# Mutating a minibinder against an aryl-sulfate sulfotransferase

The target is an aryl-sulfate sulfotransferase from an unclassified Hyphomicrobium, possibly a single domain of it.

Target sequence: MSRPVKRSFSLRGHQTSISLEQPFWDALKDAAEKEGKTPAAIVAEIDEARGDSGLSGAVRMWILDYFRRRRALEDYNGGNRD

Starting binder sequence: SEEERRLGIEVFGIAAEHLASRFSEEEREKALKMFLEIMENQPILGGLILQLFYDYAEKIKSGEATEEDDELIAQVFNFLLRQAQ

The two are predicted to dock like this:
């Protein structure tokens, strides 16, 4: 299994660090590209919307939800499976 | 892969036992079924979920699982249950 990788972001003038496994980093980058945003912009949105729970965990859950919804919506009927 | 499937069943079981007071037997069965289906049909999403269960199981074994870890995995269980509808 992959080890977590720490990366830092400047969010609204503050440095924030999150640690995610490489597959989660890859998935976040993919989501950001599809949304026309930077990964930092996505993390900032998650940080703003979350309560007082850990940011890394919130990002992981956001990725699961995004990936599932986009796959179900876009690929299901006509699709290229890869 | 079959290795991932067996690992998935094992780490899910460890997590479910640790959180047994939070989820009924029916909920655990539904969540496991959905997890295995995702692993078969959506290997990228399944691998992400497997990573989370694997990490949690390791923390349980070492006695290092925290309340934050418990809450994350509870959210993963609820994610799986929502998909099972």
């Amino acid at each position: 299994m992959s080890r977590p990788v720490k990366r830092s972001f400047s969010l609204r003038g503050h440095q924030t660090s999150i640690s995610l496994e490489q597959p989660f980093w890859d998935a976040l980058k993919d989501a950001a590209e599809k949304e026309g945003k930077t990964p930092a912009a996505i993390v900032a949105e998650i940080d703003e919307a979350r309560g007082d729970s850990g940011l890394s965990g919130a990002v992981r859950m956001w990725i699961l939800d995004y990936f599932r919804r986009r796959r179900a919506l876009e690929d299901y009927n006509g699709g290229n499976r890869d | 892969s079959e290795e991932e499937r067996r690992l998935g069943i094992e780490v899910f079981g460890i997590a479910a036992e640790h959180l047994a007071s939070r989820f009924s037997e029916e909920e655990r069965e539904k969540a496991l079924k959905m997890f295995l289906e995702i692993m078969e049909n959506q290997p990228i999403l399944g691998g992400l979920i497997l990573q989370l269960f694997y990490d949690y199981a390791e923390k349980i074994k070492s006695g290092e699982a925290t309340e934050e870890d418990d809450e994350l995995i509870a959210q993963v269980f609820n994610f799986l249950l929502r998909q099972a509808q």

Every structure and effect described here is a model's prediction, plausible but never checked by experiment.

## 1. L48M and Y54R

The first variant carries two mutations in the binder's third helix. L48 lies against target P23, F24 and L64, while Y54 rests on target M1.

The pair comes out behind in the prediction, so the starting design remains the baseline. M48 extends its reach to target I63 and F67, but R54 finds no lasting partner and binder L50 loses M1. This variant alone cannot show which mutation is responsible.

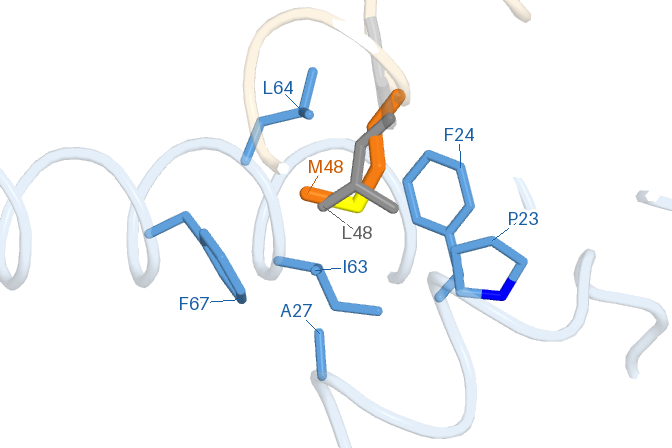
L48M with target P23, F24, A27, I63, L64 and F67, showing the old side chain in gray, the new one in orange and the target's residues in blue. Only one of the repeated predictions is pictured each time, with dashes for its possible hydrogen bonds; the description keeps to bonds found in a majority of the models.

## 2. Q42E

Binder Q42 sits in a loop, where it only grazes target R71.

With glutamate here, the design comes out far ahead in the prediction and becomes the baseline. E42 forms a salt bridge with target R68 and lies against R71. Elsewhere, binder R82 pairs with target D65 and binder F79 gains target M61, although binder L52 loses target R60. The likely reason for the gain is charge: glutamate has nearly the shape of glutamine but complements the neighboring arginines.

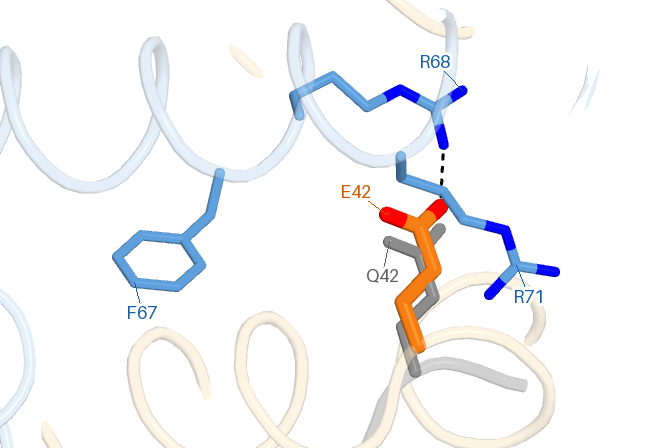
Q42E beside target F67, R68 and R71.

## 3. Q51F

Binder Q51, in the third helix, touches target M1, S2 and E21 and hydrogen-bonds to the S2 backbone.

Phenylalanine comes out behind in the prediction and is dropped. The ring keeps S2 and E21 and reaches target P23 and F24, but the hydrogen bond is gone, and neither it nor binder L50 touches M1. A bulky nonpolar group probably suits these partly polar surroundings less well than an amide.

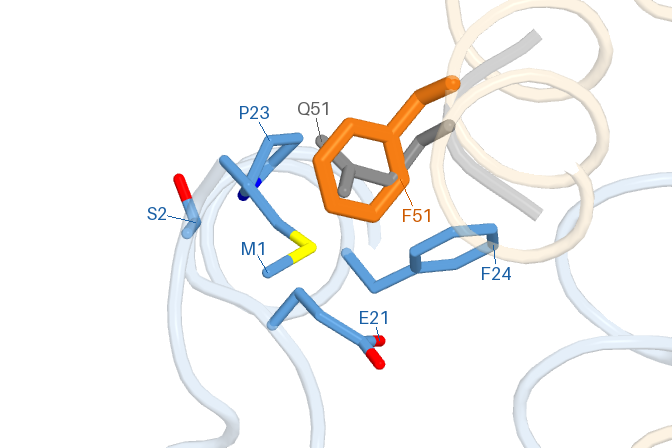
Q51F among target M1, S2, E21, P23 and F24.

## 4. Y54R

This time binder Y54, which rests on target M1, becomes arginine with no accompanying mutation.

The prediction puts the variant level with the baseline, which is kept. R54 has no steady partner, binder L50 and Q51 both lose M1, and Q51 gives up its hydrogen bond to target S2. These contacts at the target's N-terminus seem to count for little, and suspicion for the first variant's result shifts toward L48M.

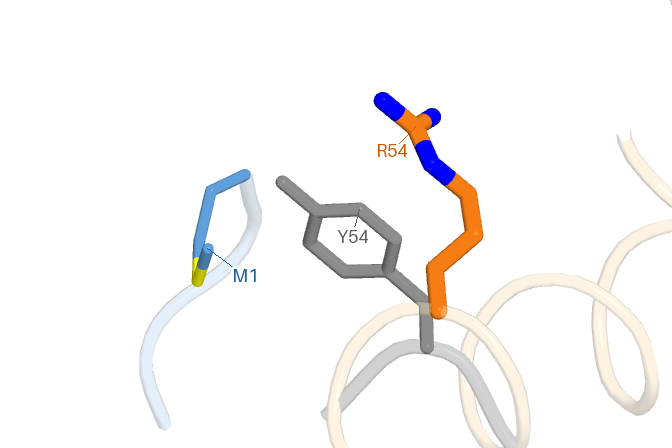
Y54R near target M1.

## 5. L48V

Binder L48, which in the current baseline nestles among target P23, F24, A27 and L64, is shortened to valine.

The variant comes out far behind in the prediction and is discarded. V48 touches P23, F24 and I63 but misses A27 and L64, and the binder shifts on the target. Binder E42 trades target R68 and R71 for a salt bridge with R70, while binder I44 moves from target F67 to A27 and D30. Valine probably fills this hydrophobic site too poorly to hold the original pose.

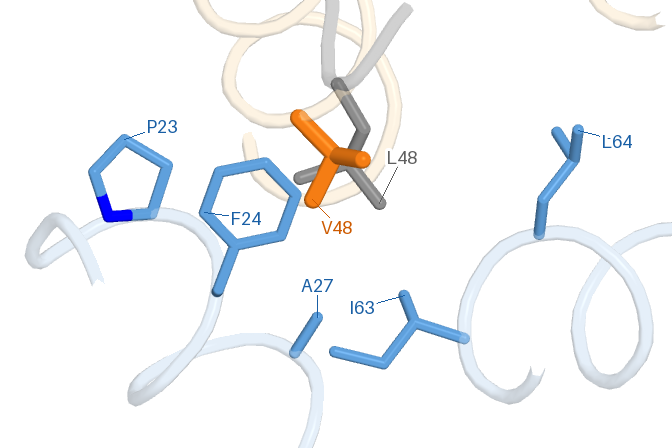
L48V with target P23, F24, A27, I63 and L64.

## 6. E42A

Alanine replaces binder E42, the loop residue that pairs with target R68 and leans on R71.

In the prediction this variant comes out behind, so glutamate stays. A42 makes no steady contact, binder I44 loses target F67, and binder F79 and R82 both lose target D65. Since neither glutamine nor alanine matches glutamate here, the negative charge is probably what matters.

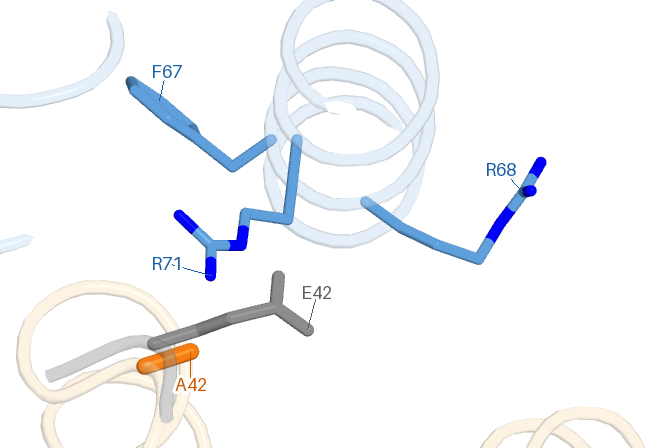
E42A beside target F67, R68 and R71.

## 7. E68S

Binder E68, in the fourth helix, only brushes target G54.

Serine comes out even in the prediction and is not adopted. It has no lasting contact with the target. The glutamate had no charged partner across the interface, so there was presumably little to lose.

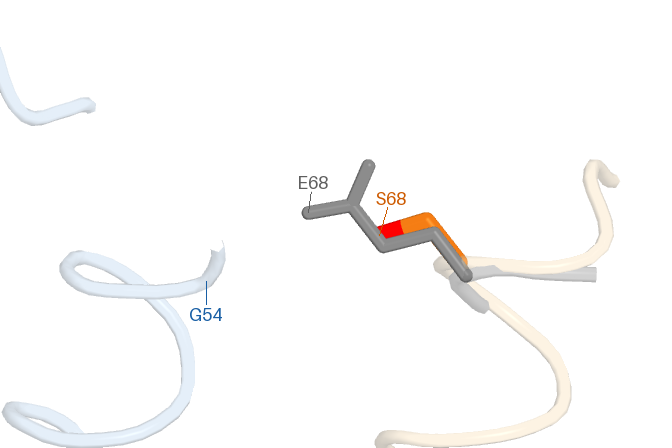
E68S near target G54.

## 8. Y54F

This mutation removes the hydroxyl from binder Y54, whose only target partner is M1.

The predicted result is a tie, leaving the baseline as it is. F54 rests on M1 just as tyrosine does, which suggests that the hydroxyl contributes little.

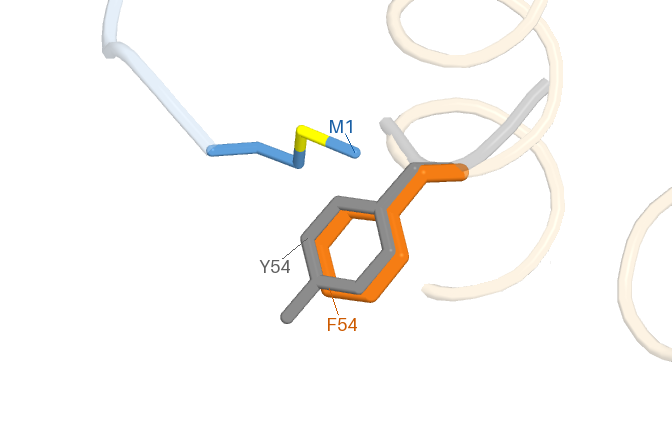
Y54F alongside target M1.

## 9. L50M and L72Q

Two binder leucines change together: L50 in the third helix, which touches target M1, and L72 in the fourth, which lies against target M61.

The double variant comes out ahead in the prediction, and both mutations enter the baseline. Q72 hydrogen-bonds to target R60, while M50 has no steady contact. Binder Q51 loses M1 and its bond to target S2, and the salt bridge from binder R82 to target D65 lapses. An amide that can accept a hydrogen bond from arginine is a plausible source of the gain, but neither mutation is tested alone.

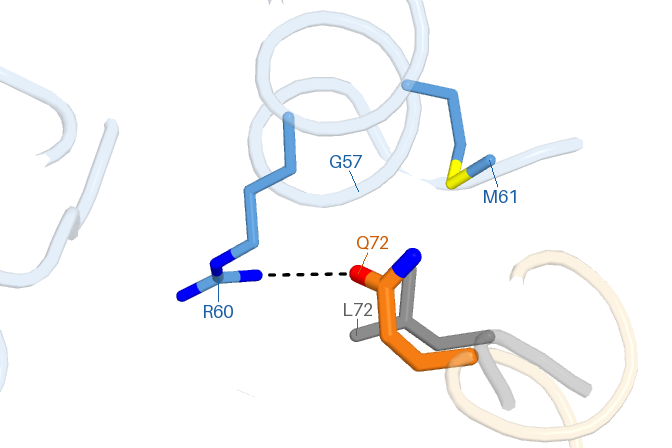
L72Q with target G57, R60 and M61.

## 10. Y54I

Binder Y54, now barely in reach of target M1, is exchanged for isoleucine.

The variant comes out neither ahead nor behind in the prediction, and tyrosine is retained. I54 has no steady partner, while binder R82 again pairs with target D65. With charged, aromatic and aliphatic replacements all tolerated, position 54 appears peripheral.

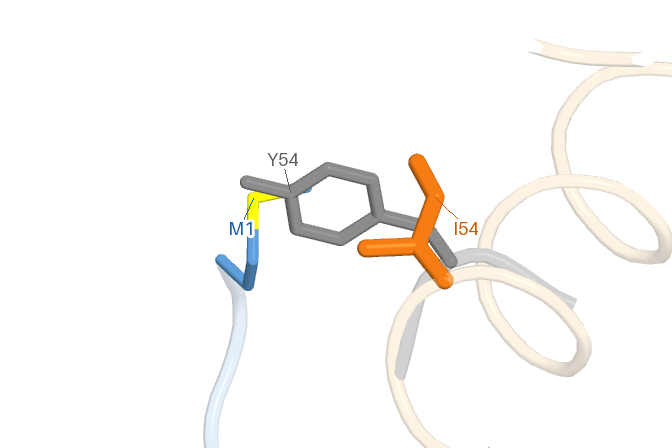
Y54I near target M1.

## 11. V76N

Binder V76, in the fourth helix, makes only glancing contact with target M61 and L64.

Asparagine comes out behind in the prediction and is set aside. It skims the same two residues, but binder F79 loses M61. The mutation may leave an amide in nonpolar surroundings without a hydrogen-bond partner, and asparagine is also a poor helix former. Even a lightly touching residue can evidently matter.

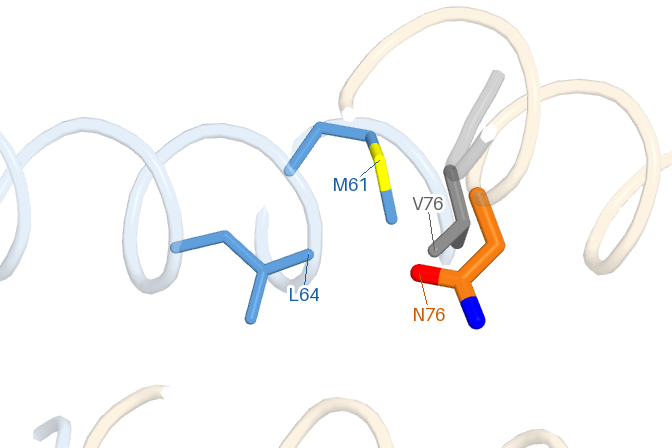
V76N facing target M61 and L64.

## 12. L48M

Methionine is now tried alone in place of binder L48, which contacts target P23, F24, A27 and L64.

The prediction again places it behind the baseline, and leucine stays. M48 keeps all these partners and adds target I63 and F67, while binder Q51 regains its bond to target S2 and binder R82 its bridge to target D65. The contacts therefore do not explain the loss. Perhaps flexible methionine fits less snugly than branched leucine, or costs more to hold in place.

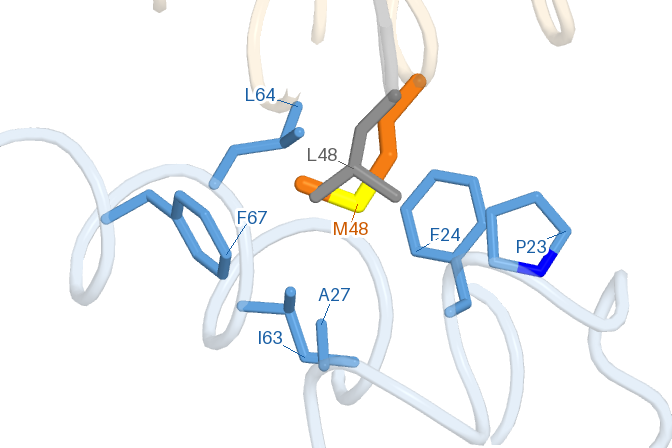
L48M among target P23, F24, A27, I63, L64 and F67.

## 13. L52P

Proline replaces binder L52, which lies against target F24 from within the third helix.

This variant comes out far behind in the prediction and is not kept. P52 still touches F24 and binder Q51 gains target P23, but binder L48 loses target L64 and binder Q72 loses its bond to target R60. Binder D55 also moves away from target E21. Proline cannot donate a backbone hydrogen bond, so it probably distorts the helix that carries much of the interface.

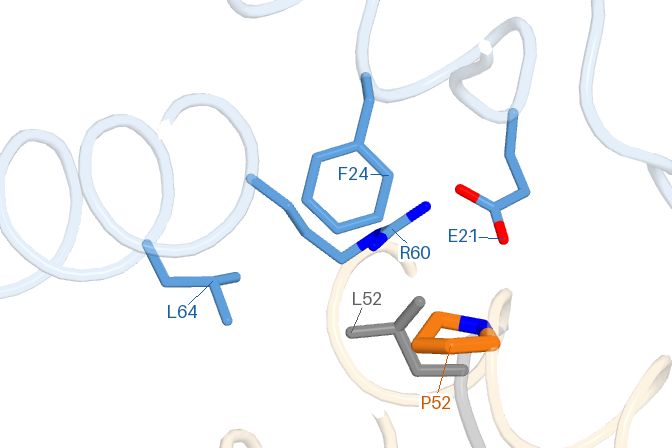
L52P with target E21, F24, R60 and L64.

## 14. L48F

Binder L48, seated against target P23, F24, A27 and L64, is enlarged to phenylalanine.

The design comes out far behind in the prediction, and the baseline stands. F48 reaches target F67 but loses L64, while binder Q51 picks up target M1. A smaller, a more flexible and a larger hydrophobic residue have now all fallen short, so this site seems to select for shape as well as hydrophobicity.

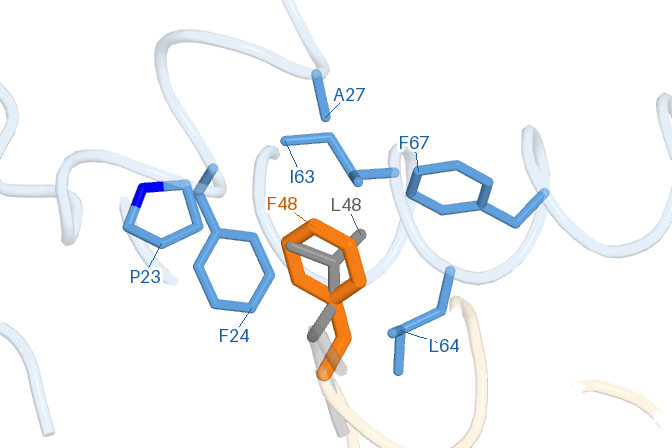
L48F against target P23, F24, A27, I63, L64 and F67.

## 15. D55H

Binder D55, in the third helix, holds its negative charge close to that of target E21.

Histidine comes out level in the prediction and is not carried forward. The like-charge pairing disappears, and H55 touches target M1, S2 and R3 and hydrogen-bonds to the S2 backbone. Binder Q51 also bonds to that backbone, and binder R82 pairs with target D65. Why these apparent gains bring no advantage is not clear from the contacts.

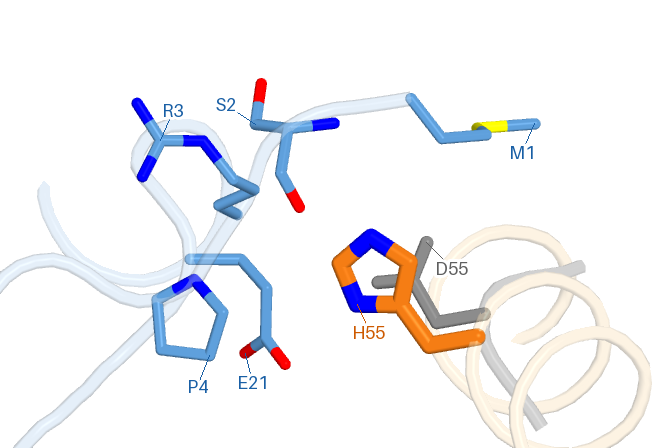
D55H with target M1, S2, R3, P4 and E21.

## 16. L45A and Q51E

Both mutations fall in the binder's third helix, where L45 lies across target L64, F67 and R68, and Q51 touches target E21.

Together they come out far behind in the prediction, and neither is kept. A45 only grazes L64, while E51 touches target S2 and forms hydrogen bonds with it, including to its backbone. Lost hydrophobic packing at 45 could be responsible, as could a new negative charge near E21. The variant cannot separate the two.

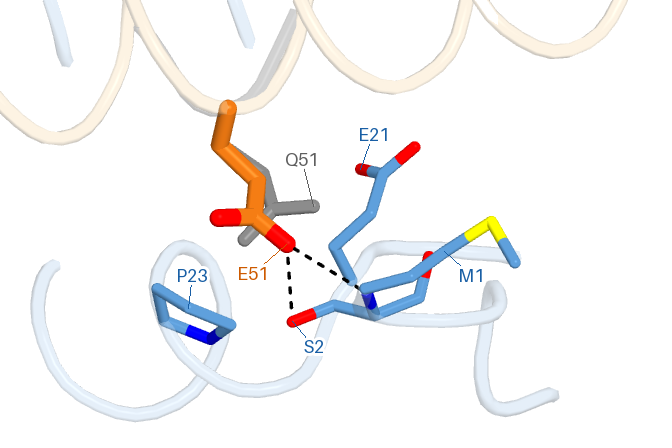
Q51E beside target M1, S2, E21 and P23.

## 17. D55N

Binder D55, still near the like charge of target E21, is changed to its neutral counterpart, asparagine.

The variant comes out ahead in the prediction and takes over as the baseline. N55 hydrogen-bonds to the backbone of target S2, as does binder Q51, and binder M50 and Q51 both gain target M1. Relief of repulsion probably helps, but histidine also removed the charge and made that bond without benefit. Asparagine may have the advantage of doing so while keeping aspartate's compact shape.

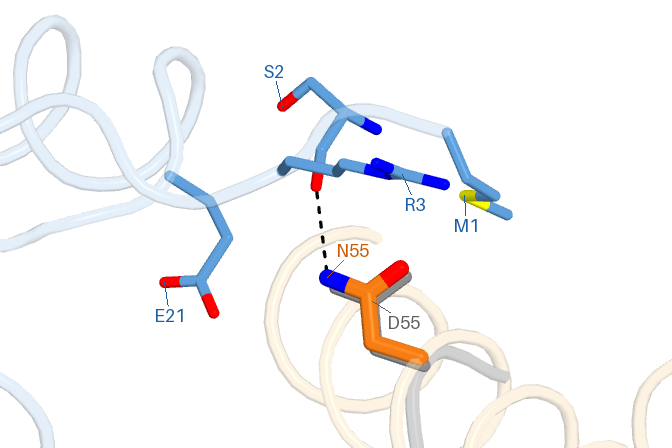
D55N with target M1, S2, R3 and E21.

## 18. I44L

Binder I44, which rests on target F67 from the third helix, becomes its isomer leucine.

The two come out even in the prediction, so isoleucine remains. L44 keeps the F67 contact, although binder L45 loses its own. This position seems less particular about side-chain branching than position 48 is about shape.

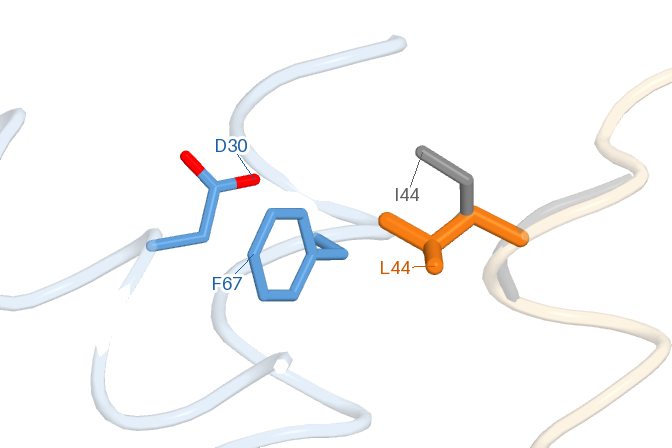
I44L near target D30 and F67.

## The final design

The best design is the one from variant 17, carrying Q42E, L50M, D55N and L72Q. It comes out far ahead of the starting binder in the prediction, and its interface is modelled with confidence.

Final binder sequence: SEEERRLGIEVFGIAAEHLASRFSEEEREKALKMFLEIMENEPILGGLIMQLFYNYAEKIKSGEATEEDDEQIAQVFNFLLRQAQ

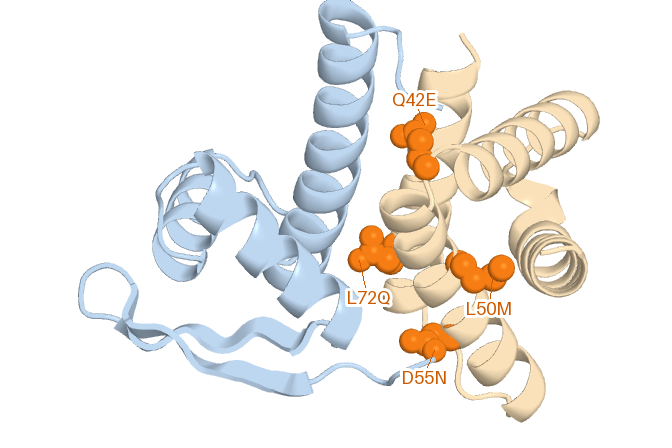
The whole final complex, with the target in pale blue, the binder in pale orange and the side chains that differ from the start as orange spheres.

## What the target wants from a binder

The predictions favor an intact helix that lays binder I44, L45, L48, I49 and L52 over the hydrophobic surface formed by target P23, F24, A27, L64 and F67. Leucine is preferred at 48, while isoleucine and leucine both serve at 44. From the fourth helix, binder F79 covers target M61 and L64, and nonpolar valine is favored over asparagine at 76.

Around this core, the predictions favor complementary polar groups. The largest gain comes from glutamate at binder position 42, facing target R68 and R71. Neutral amides suit binder positions 51 and 55, near target S2 and E21. Glutamine at 72 offers a hydrogen bond to target R60, though its benefit is seen only together with M50. Binder positions 54 and 68 tolerate the changes tried, and the bridge from binder R82 to target D65 comes and goes without tracking the outcome.

The predictions argue against reshaping L48, putting proline in the third helix, removing the charge at 42, placing phenylalanine at 51 or leaving aspartate beside target E21. They also disfavor trimming L45 while making position 51 acidic. Extra contacts alone are a poor guide, because the modelled interface appears to depend more on matching shape and charge.